Q: What surface does this antibody Fv cover on its target, the bacterial Trp operon repressor?

Target: MEDGWRKELIELFASAKTKVEIKELLSVLLTPKEYEELAKRWQIVKRLIEGVPQREIKKELGASIATVTRGSREIQYGNGTFQKFYKRLEVRQTR

Starting Fv: VH: QVQLQQSGPGLVKPSQTLSLTCTVAGGPVIKMGPAWSWIRQPAGKGLEWIGRINFNLRTWYNPSLKSRVTISVDTSKNQFSLRLSSVTAEDTAVYYCARETKGDPGVYLRMDVWGKGTTVTVSS VL: AIRMTQSPSSLSASVGDRVTITCQASQDVNEALNWYQQKPGKAPKLLIYVANKLHTGVPSRFSGSGFGTDFTFTISSLQPEDIATYYCQQWYYADFTFGQGTKLEIK

Predicted starting complex, target first:
């Protein structure tokens, strides 16, 4: 995969100005299954950040052990990006 | 470094409510990350987890104690507390508070800081 | 509720011995298992988390392994200061269950 292609993808998403535009991009770029899996990944990450036990996450979301384990590793090896956006979205909701 | 300072009475009469408090030093009791736990240990026996409260104030309780347990946070005093209602002699134990960290990196649940313990005796 | 069964309940060993303690969960707990040390009269202390990771400051003679239902805790060369009771603890289920403990004594 060329670095130019990744840069263009980033520029494409960064050009969106509204939630409607983001929804449109996700809907055309992803298959329905890919979209569902991506949405579920964020739900898993949120619950992991909140300290929800892994079995409870599996039960609530119908997720596999592998998917929950991947979410935990993504938080572990991330540079704090998920925590940053969790905090950003939490502030918006409480206003 | 976070330290936990326990307080509360060491003697409680049967049928009363046991109330213990843990003061958090070296960090806020409410911030994204840590959860706070209570654990007890009867003399000569093993550890029994009582419950935990996270930074969103969601609680999880030991099913065997759930009907009698409340864990809460007081941000103005930087404290979290345990209330155990309708105590009997079987509730006599050393009670510990603990910080449960998710770790950075990762979200691995573990009790990495413990209070010194409070010996609670339930007796008339 | 999930049961965590440790074996043995107690043991005696000599300084320099390799010590092995096992922990068996009544149901699959994945990798969500910790080990704690409790010296007489003191609060427990975290040694190992997520089955095999050493907590900061824990000597390398301590190790853990396992996945699912069967877990092992090892002290590679027993030291006098390792006199304690050792507990496993699962955090896969919401009721964070401890094993019954293994009391370790030095001959």
């Amino acid at each position: 995969m060329e670095d130019g292609w990744r840069k263009e993808l980033i520029e494409l998403f960064a050009s969106a100005k509204t939630k409607v535009e983001i929804k449109e991009l996700l809907s055309v770029l992803l298959t329905p299954k890919e979209y569902e899996e991506l949405a579920k990944r964020w739900q898993i990450v949120k619950r992991l950040i909140e300290g929800v036990p892994q079995r409870e996450i599996k039960k609530e979301l119908g997720a596999s052990i592998a998917t929950v384990t991947r979410g935990s590793r993504e938080i572990q090896y991330g540079n704090g990006t998920f925590q940053k956006f969790y905090k950003r979205l939490e502030v918006r909701q409480t206003r | 470094q976070v330290q936990l300072q326990q307080s509360g009475p060491g003697l409680v009469k049967p049928s009363q409510t046991l109330s213990l408090t843990c003061t958090v030093a070296g960090g806020p009791v409410i911030k994204m990350g840590p959860a706070w736990s209570w654990i007890r240990q009867p003399a000569g026996k093993g550890l029994e987890w009582i419950g935990r409260i996270n930074f969103n104030l969601r609680t999880w309780y030991n099913p065997s104690l759930k009907s009698r347990v409340t864990i809460s946070v007081d941000t103005s005093k930087n404290q979290f507390s345990l209330r155990l209602s309708s105590v009997t002699a079987e509730d006599t134990a050393v009670y510990y508070c603990a910080r449960e960290t998710k770790g950075d990196p990762g979200v691995y649940l573990r009790m990495d800081v413990w209070g010194k313990g409070t010996t609670v005796t339930v007796s008339s | 509720a999930i049961r965590m069964t440790q074996s043995p309940s107690s043991l005696s060993a000599s300084v320099g011995d390799r010590v092995t303690i096992t922990c068996q969960a009544s149901q699959d707990v994945n990798e969500a298992l910790n080990w704690y040390q409790q010296k007489p009269g003191k609060a427990p202390k975290l040694l190992i988390y997520v089955a095999n990771k050493l907590h900061t400051g824990v000597p390398s003679r301590f190790s853990g392994s396992g996945f699912g239902t069967d877990f092992t805790f090892t002290i590679s060369s027993l030291q006098p200061e390792d006199i304690a009771t050792y507990y496993c603890q699962q955090w896969y289920y919401a009721d964070f269950t401890f094993g019954q403990g293994t009391k370790l004594e030095i001959k």

A: It covers a short loop, Gly51 to Pro53, and nearby helices. The heavy chain wraps around the loop and reaches Gln76 and Tyr86, while the light chain meets Gln54 and Arg55. H: and L: mark the heavy and light chains, target residues have no prefix, and numbering is sequential along each chain. All structures and outcomes here are predictions, with no measurements behind them.

Q: Does binding rise after L:W91H/L:A94N?

A: No, it is predicted to fall. In CDR-L3, L:Trp91 grazes Pro53 and Gln54, and L:Ala94 grazes Pro53 and Glu56. The variant has no reliable pose, so contacts cannot explain the loss. The starting design remains the template, the best so far.

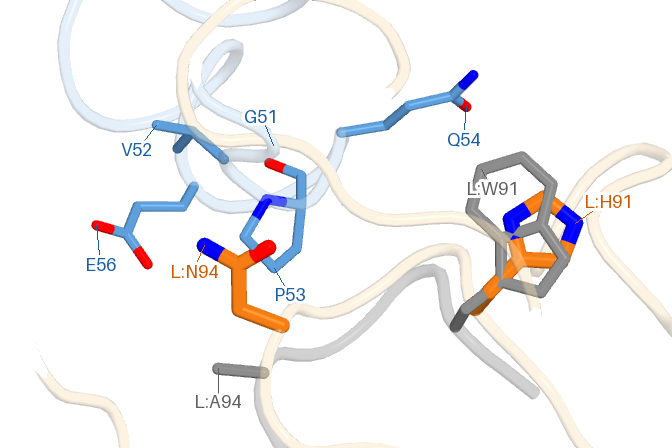
L:W91H/L:A94N laid onto the earlier pose near Pro53, Gln54 and Glu56, with old side chains gray, new ones orange and target residues blue. The close-ups each come from a single predicted structure, whose polar contacts are dashed; the text goes by what most predictions agree on, which may be fewer bonds.

Q: Should I prioritize H:F55Y?

A: No, predicted binding falls. H:Phe55 in CDR-H2 rests against Ile49, Glu50 and Tyr86. An added hydroxyl may suit that partly greasy patch poorly, though the variant's placement is uncertain.

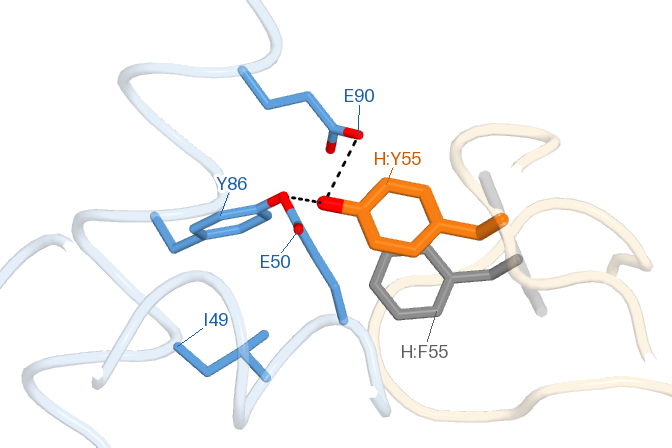
H:F55Y beside Ile49, Glu50, Tyr86 and Glu90.

Q: Which direction does binding move with H:N54Y/L:F96Y?

A: Downward, by prediction. H:Asn54 hydrogen-bonds to the Glu50 backbone, and L:Phe96 brushes Pro53. A bulky tyrosine could forfeit that bond, but the pose is unresolved and neither swap is isolated.

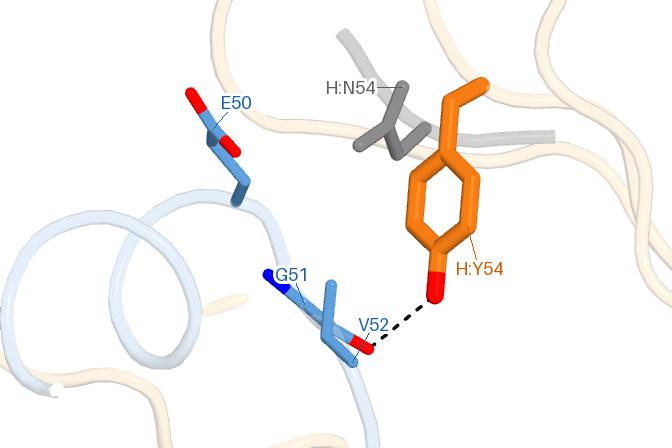
H:N54Y beside Glu50, Gly51 and Val52.

Q: Does H:R52Y/H:L109F weaken or strengthen the grip?

A: It weakens the modelled grip. H:Arg52 hydrogen-bonds to the backbone of Gly51, and H:Leu109 lies against the same glycine. Aromatic rings might crowd this close approach, although no dependable structure shows it.

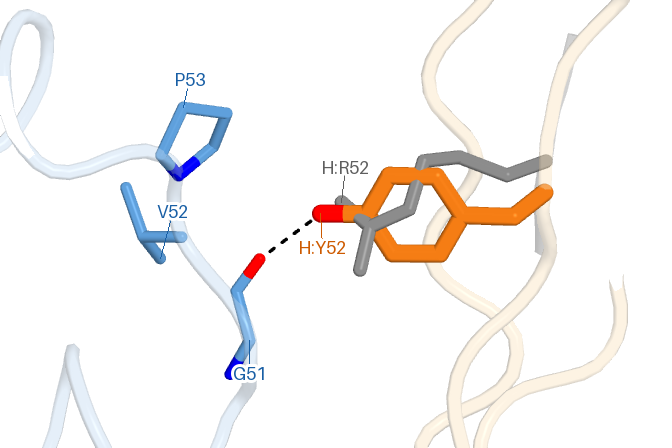
H:R52Y beside Gly51, Val52 and Pro53.

Q: Does binding rise after H:Y108F?

A: Yes, predicted binding rises sharply, and this becomes the template. H:Tyr108 in CDR-H3 presses against Gln76 and hydrogen-bonds to it. Phenylalanine gives up the bond, keeps the packing and also reaches Ser72. Elsewhere, L:Glu31 gains a salt bridge to Arg73, and L:Tyr92 meets Ile65. Removing the hydroxyl may let the Fv settle more closely.

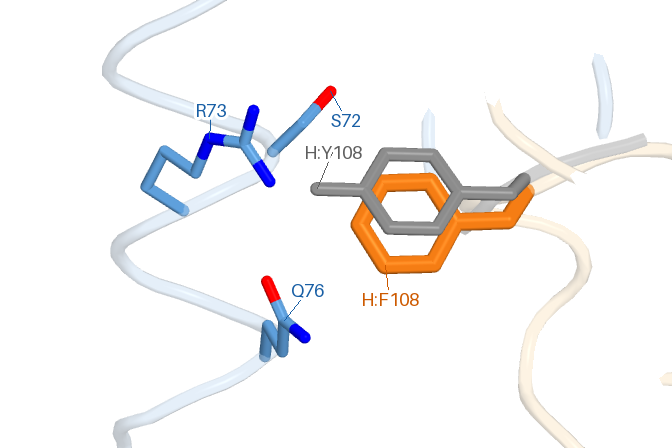
H:Y108F beside Ser72, Arg73 and Gln76.

Q: Should I prioritize H:N54I/L:Y92T?

A: No, expected binding drops steeply, and no trustworthy pose emerges. Isoleucine's side chain cannot hydrogen-bond to the Glu50 backbone as H:Asn54 does. Threonine is probably too small to replace L:Tyr92 across Gln54, Arg55 and Ile65. Either loss could be responsible.

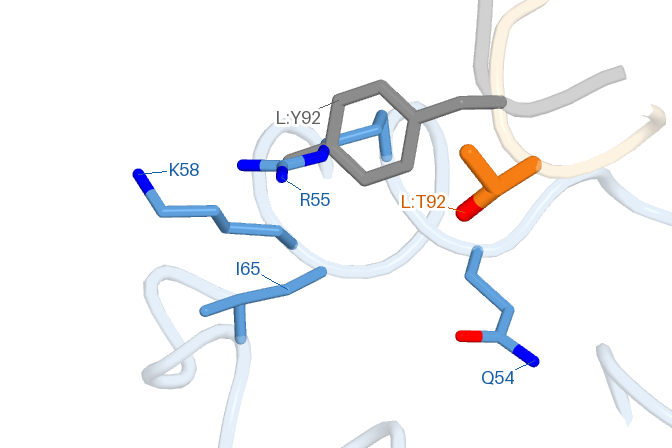
L:Y92T beside Gln54, Arg55 and Ile65.

Q: Which way does binding move with L:A32L/L:F96T?

A: Far downward, in the model. L:Ala32 only skims Gln54, as L:Phe96 does Pro53, and the variant cannot be placed reliably. Such faint contacts do not explain the drop; the changes in size may disturb the antibody's own loops.

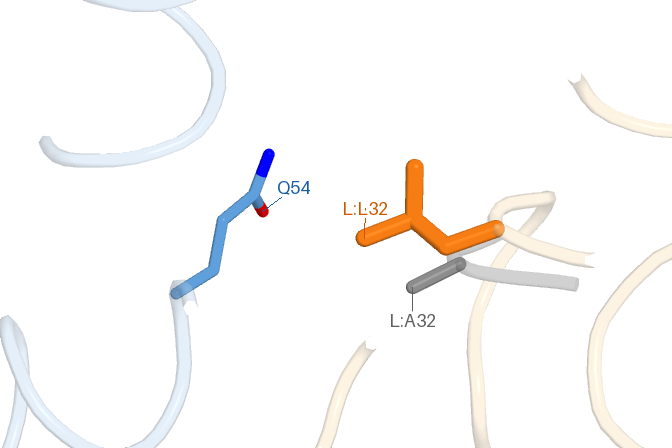
L:A32L beside Gln54.

Q: Does H:V107S/H:F108S weaken or strengthen the grip?

A: Neither; the predicted grip is essentially unchanged, and the template stays. H:Val107 sits against Ser72 and Ile75, and H:Phe108 against Ser72 and Gln76. H:Ser107 merely brushes that area, and H:Ser108 makes no lasting contact. This packing seems dispensable, so the earlier gain may owe more to removing tyrosine than to phenylalanine's contacts.

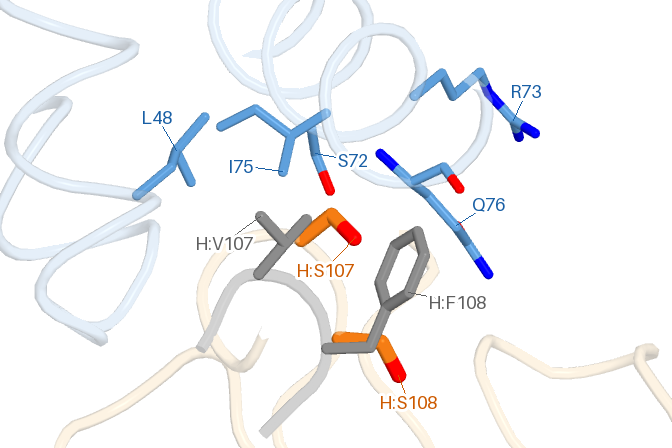
H:V107S/H:F108S beside Leu48, Ser72, Ile75 and Gln76.

Q: Does binding rise after H:K102Q/L:A94S?

A: Yes, computed binding rises, and both swaps join the template. H:Lys102, which bonds to Ile49 in the starting design, has no stable contact by this stage; glutamine lightly touches Leu48, Ile49 and Gly51. L:Ser94 grazes Pro53 and Glu56 just as alanine does. Removing a charge near hydrophobic residues may help, but neither swap can claim the credit.

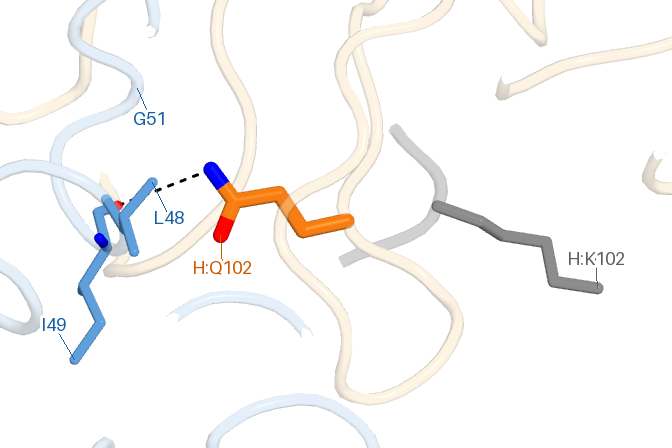
H:K102Q near Leu48, Ile49 and Gly51, with the old binder laid onto the new pose.

Q: Should I prioritize H:F55Y/H:G106N?

A: No, binding is predicted to fall. H:Tyr55 keeps Glu50 and hydrogen-bonds to Tyr86, but loses phenylalanine's packing with Ile49 and Tyr86. H:Asn106 lacks glycine's light touch on Ser72, Ile75 and Gln76. H:Asn56 also loses its bonds to Glu50 and Tyr86, perhaps displaced by the hydroxyl, and H:Phe108 leaves Ser72.

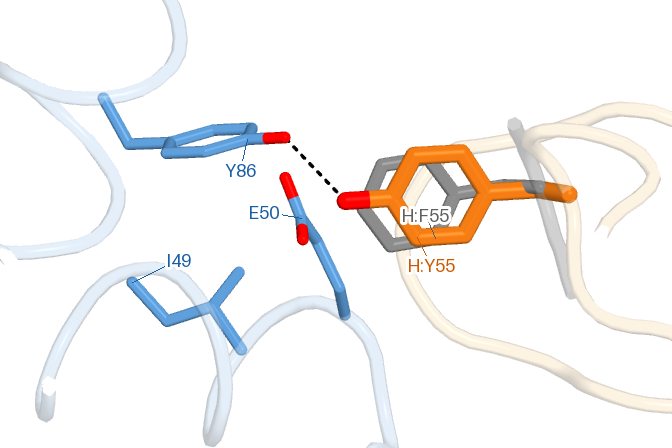
H:F55Y beside Ile49, Glu50 and Tyr86.

Q: Which direction does binding move with H:R52K?

A: Downward, according to the prediction. Lysine keeps arginine's hydrogen bond to the Gly51 backbone, so the contacts leave this unexplained. Arginine's flat, broad tip may fit the loop better.

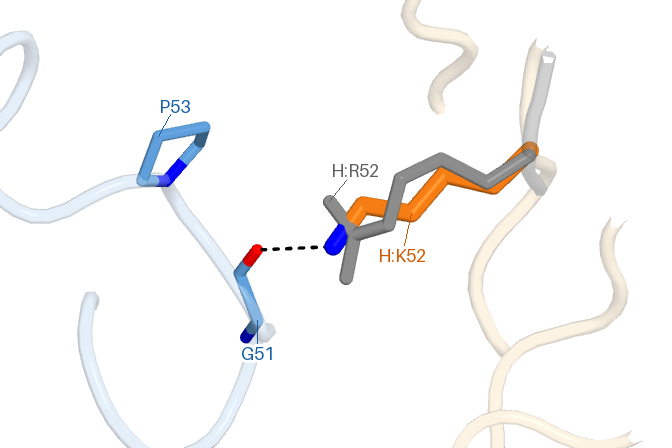
H:R52K beside Gly51 and Pro53.

Q: Does H:F55R weaken or strengthen the grip?

A: It greatly weakens the predicted grip. Arginine forms a salt bridge with Glu90 but abandons Ile49, Glu50 and Tyr86. H:Met32 also comes away from Ile49, Gln83 and Tyr86, although H:Gln102 gains packing with Ile49. The charge pair apparently cannot repay the loss of a hydrophobic cluster.

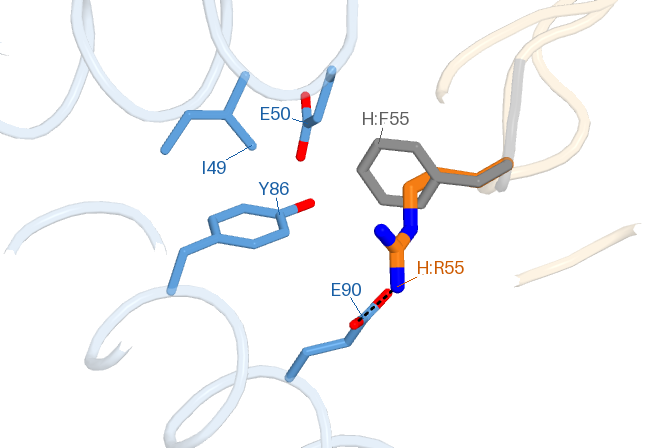
H:F55R beside Ile49, Glu50, Tyr86 and Glu90.

Q: Does binding rise after H:F55L?

A: No, modelled binding falls sharply. Leucine holds none of the ring's contacts, and H:Met32 again disengages as H:Gln102 settles against Ile49. Hydrophobicity alone seems insufficient: the ring's size and shape probably support the neighboring methionine too.

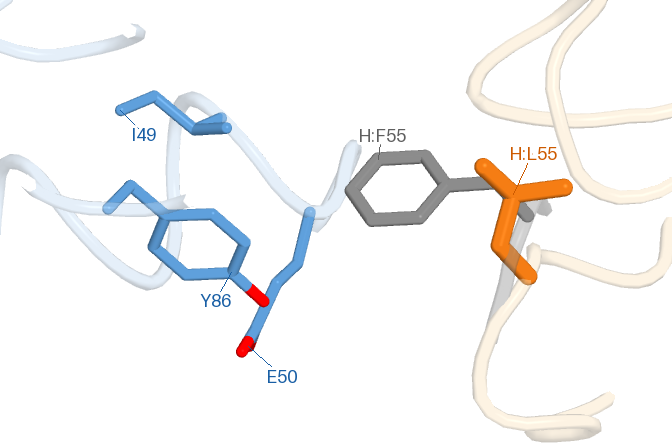
H:F55L beside Ile49, Glu50 and Tyr86.

Q: Should I prioritize H:N56K/L:Y93A?

A: Yes, predicted binding rises, making this the template. H:Lys56 trades asparagine's hydrogen bonds to Glu50 and Tyr86 for packing along Glu50 and a salt bridge with Glu90. L:Ala93 still meets Arg55 without tyrosine's ring. L:Gln27 gains a hydrogen bond to Arg55 and L:Tyr92 a backbone bond with Gln54, while H:Phe108 leaves Ser72. Lysine plausibly suits the acidic patch, and alanine may allow a closer approach, but their effects cannot be separated.

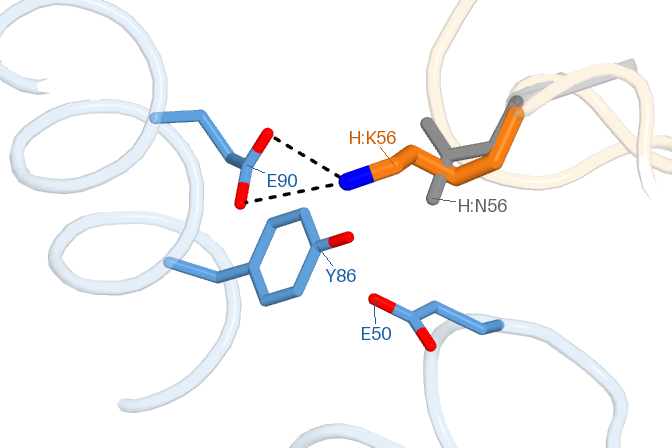
H:N56K beside Glu50, Tyr86 and Glu90.

Q: Which way does binding move with H:N54H/H:P105T?

A: Steeply downward, by prediction. H:His54 keeps the bond to the Glu50 backbone and adds packing there. H:Thr105 keeps proline's contact with Gln76 and adds a backbone hydrogen bond to Gln83. However, H:Phe55 loses Ile49, Glu50 and Tyr86, which likely outweighs those additions.

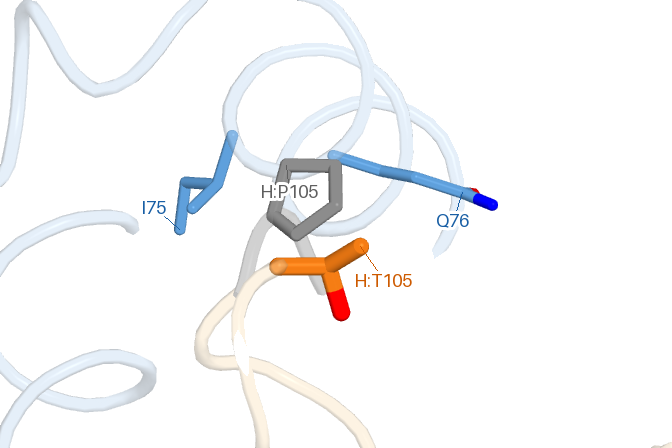
H:P105T beside Ile75 and Gln76.

Q: Which design is best overall?

A: The one carrying H:N56K/H:K102Q/H:Y108F/L:Y93A/L:A94S. It is predicted to bind far better than the start, with a confidently modelled interface.

Final Fv: VH: QVQLQQSGPGLVKPSQTLSLTCTVAGGPVIKMGPAWSWIRQPAGKGLEWIGRINFKLRTWYNPSLKSRVTISVDTSKNQFSLRLSSVTAEDTAVYYCARETQGDPGVFLRMDVWGKGTTVTVSS VL: AIRMTQSPSSLSASVGDRVTITCQASQDVNEALNWYQQKPGKAPKLLIYVANKLHTGVPSRFSGSGFGTDFTFTISSLQPEDIATYYCQQWYASDFTFGQGTKLEIK

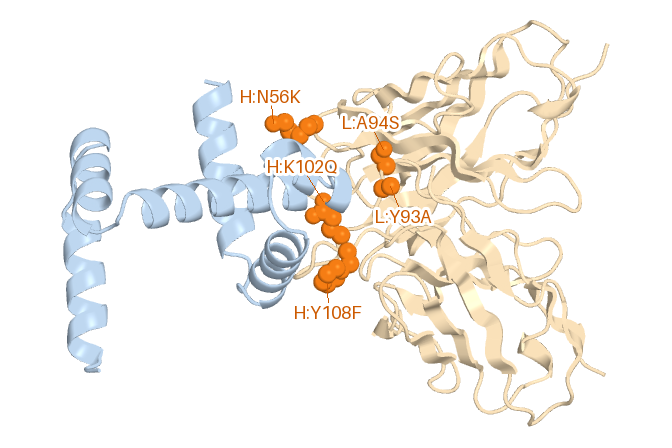
The final complex, with the target pale blue, the binder pale orange and side chains that differ from the start as orange spheres.

Q: What does this target want from a binder?

A: Most clearly, the predictions favor phenylalanine at H:55, working with H:Met32 against Ile49 and Tyr86, and arginine at H:52 against the Gly51 backbone. The favored design also keeps H:Asn54 bonded to the Glu50 backbone, H:Trp60 over Val52 and Pro53, H:Arg58 paired with Glu56 and Glu60, and L:Tyr92 along Gln54 and Arg55, though none is changed alone.

Paired swaps support a long positive side chain at H:56, neutral glutamine at H:102 and small residues at L:93 and L:94. Phenylalanine beats tyrosine at H:108, yet serines at H:107 and H:108 are tolerated together.

The predictions argue against tyrosine, leucine or arginine at H:55 and, less certainly, against bulkier residues at H:54 or L:32 and replacing the rings at L:91, L:92 or L:96. Above all, they disfavor new contacts that cost H:Phe55 its packing.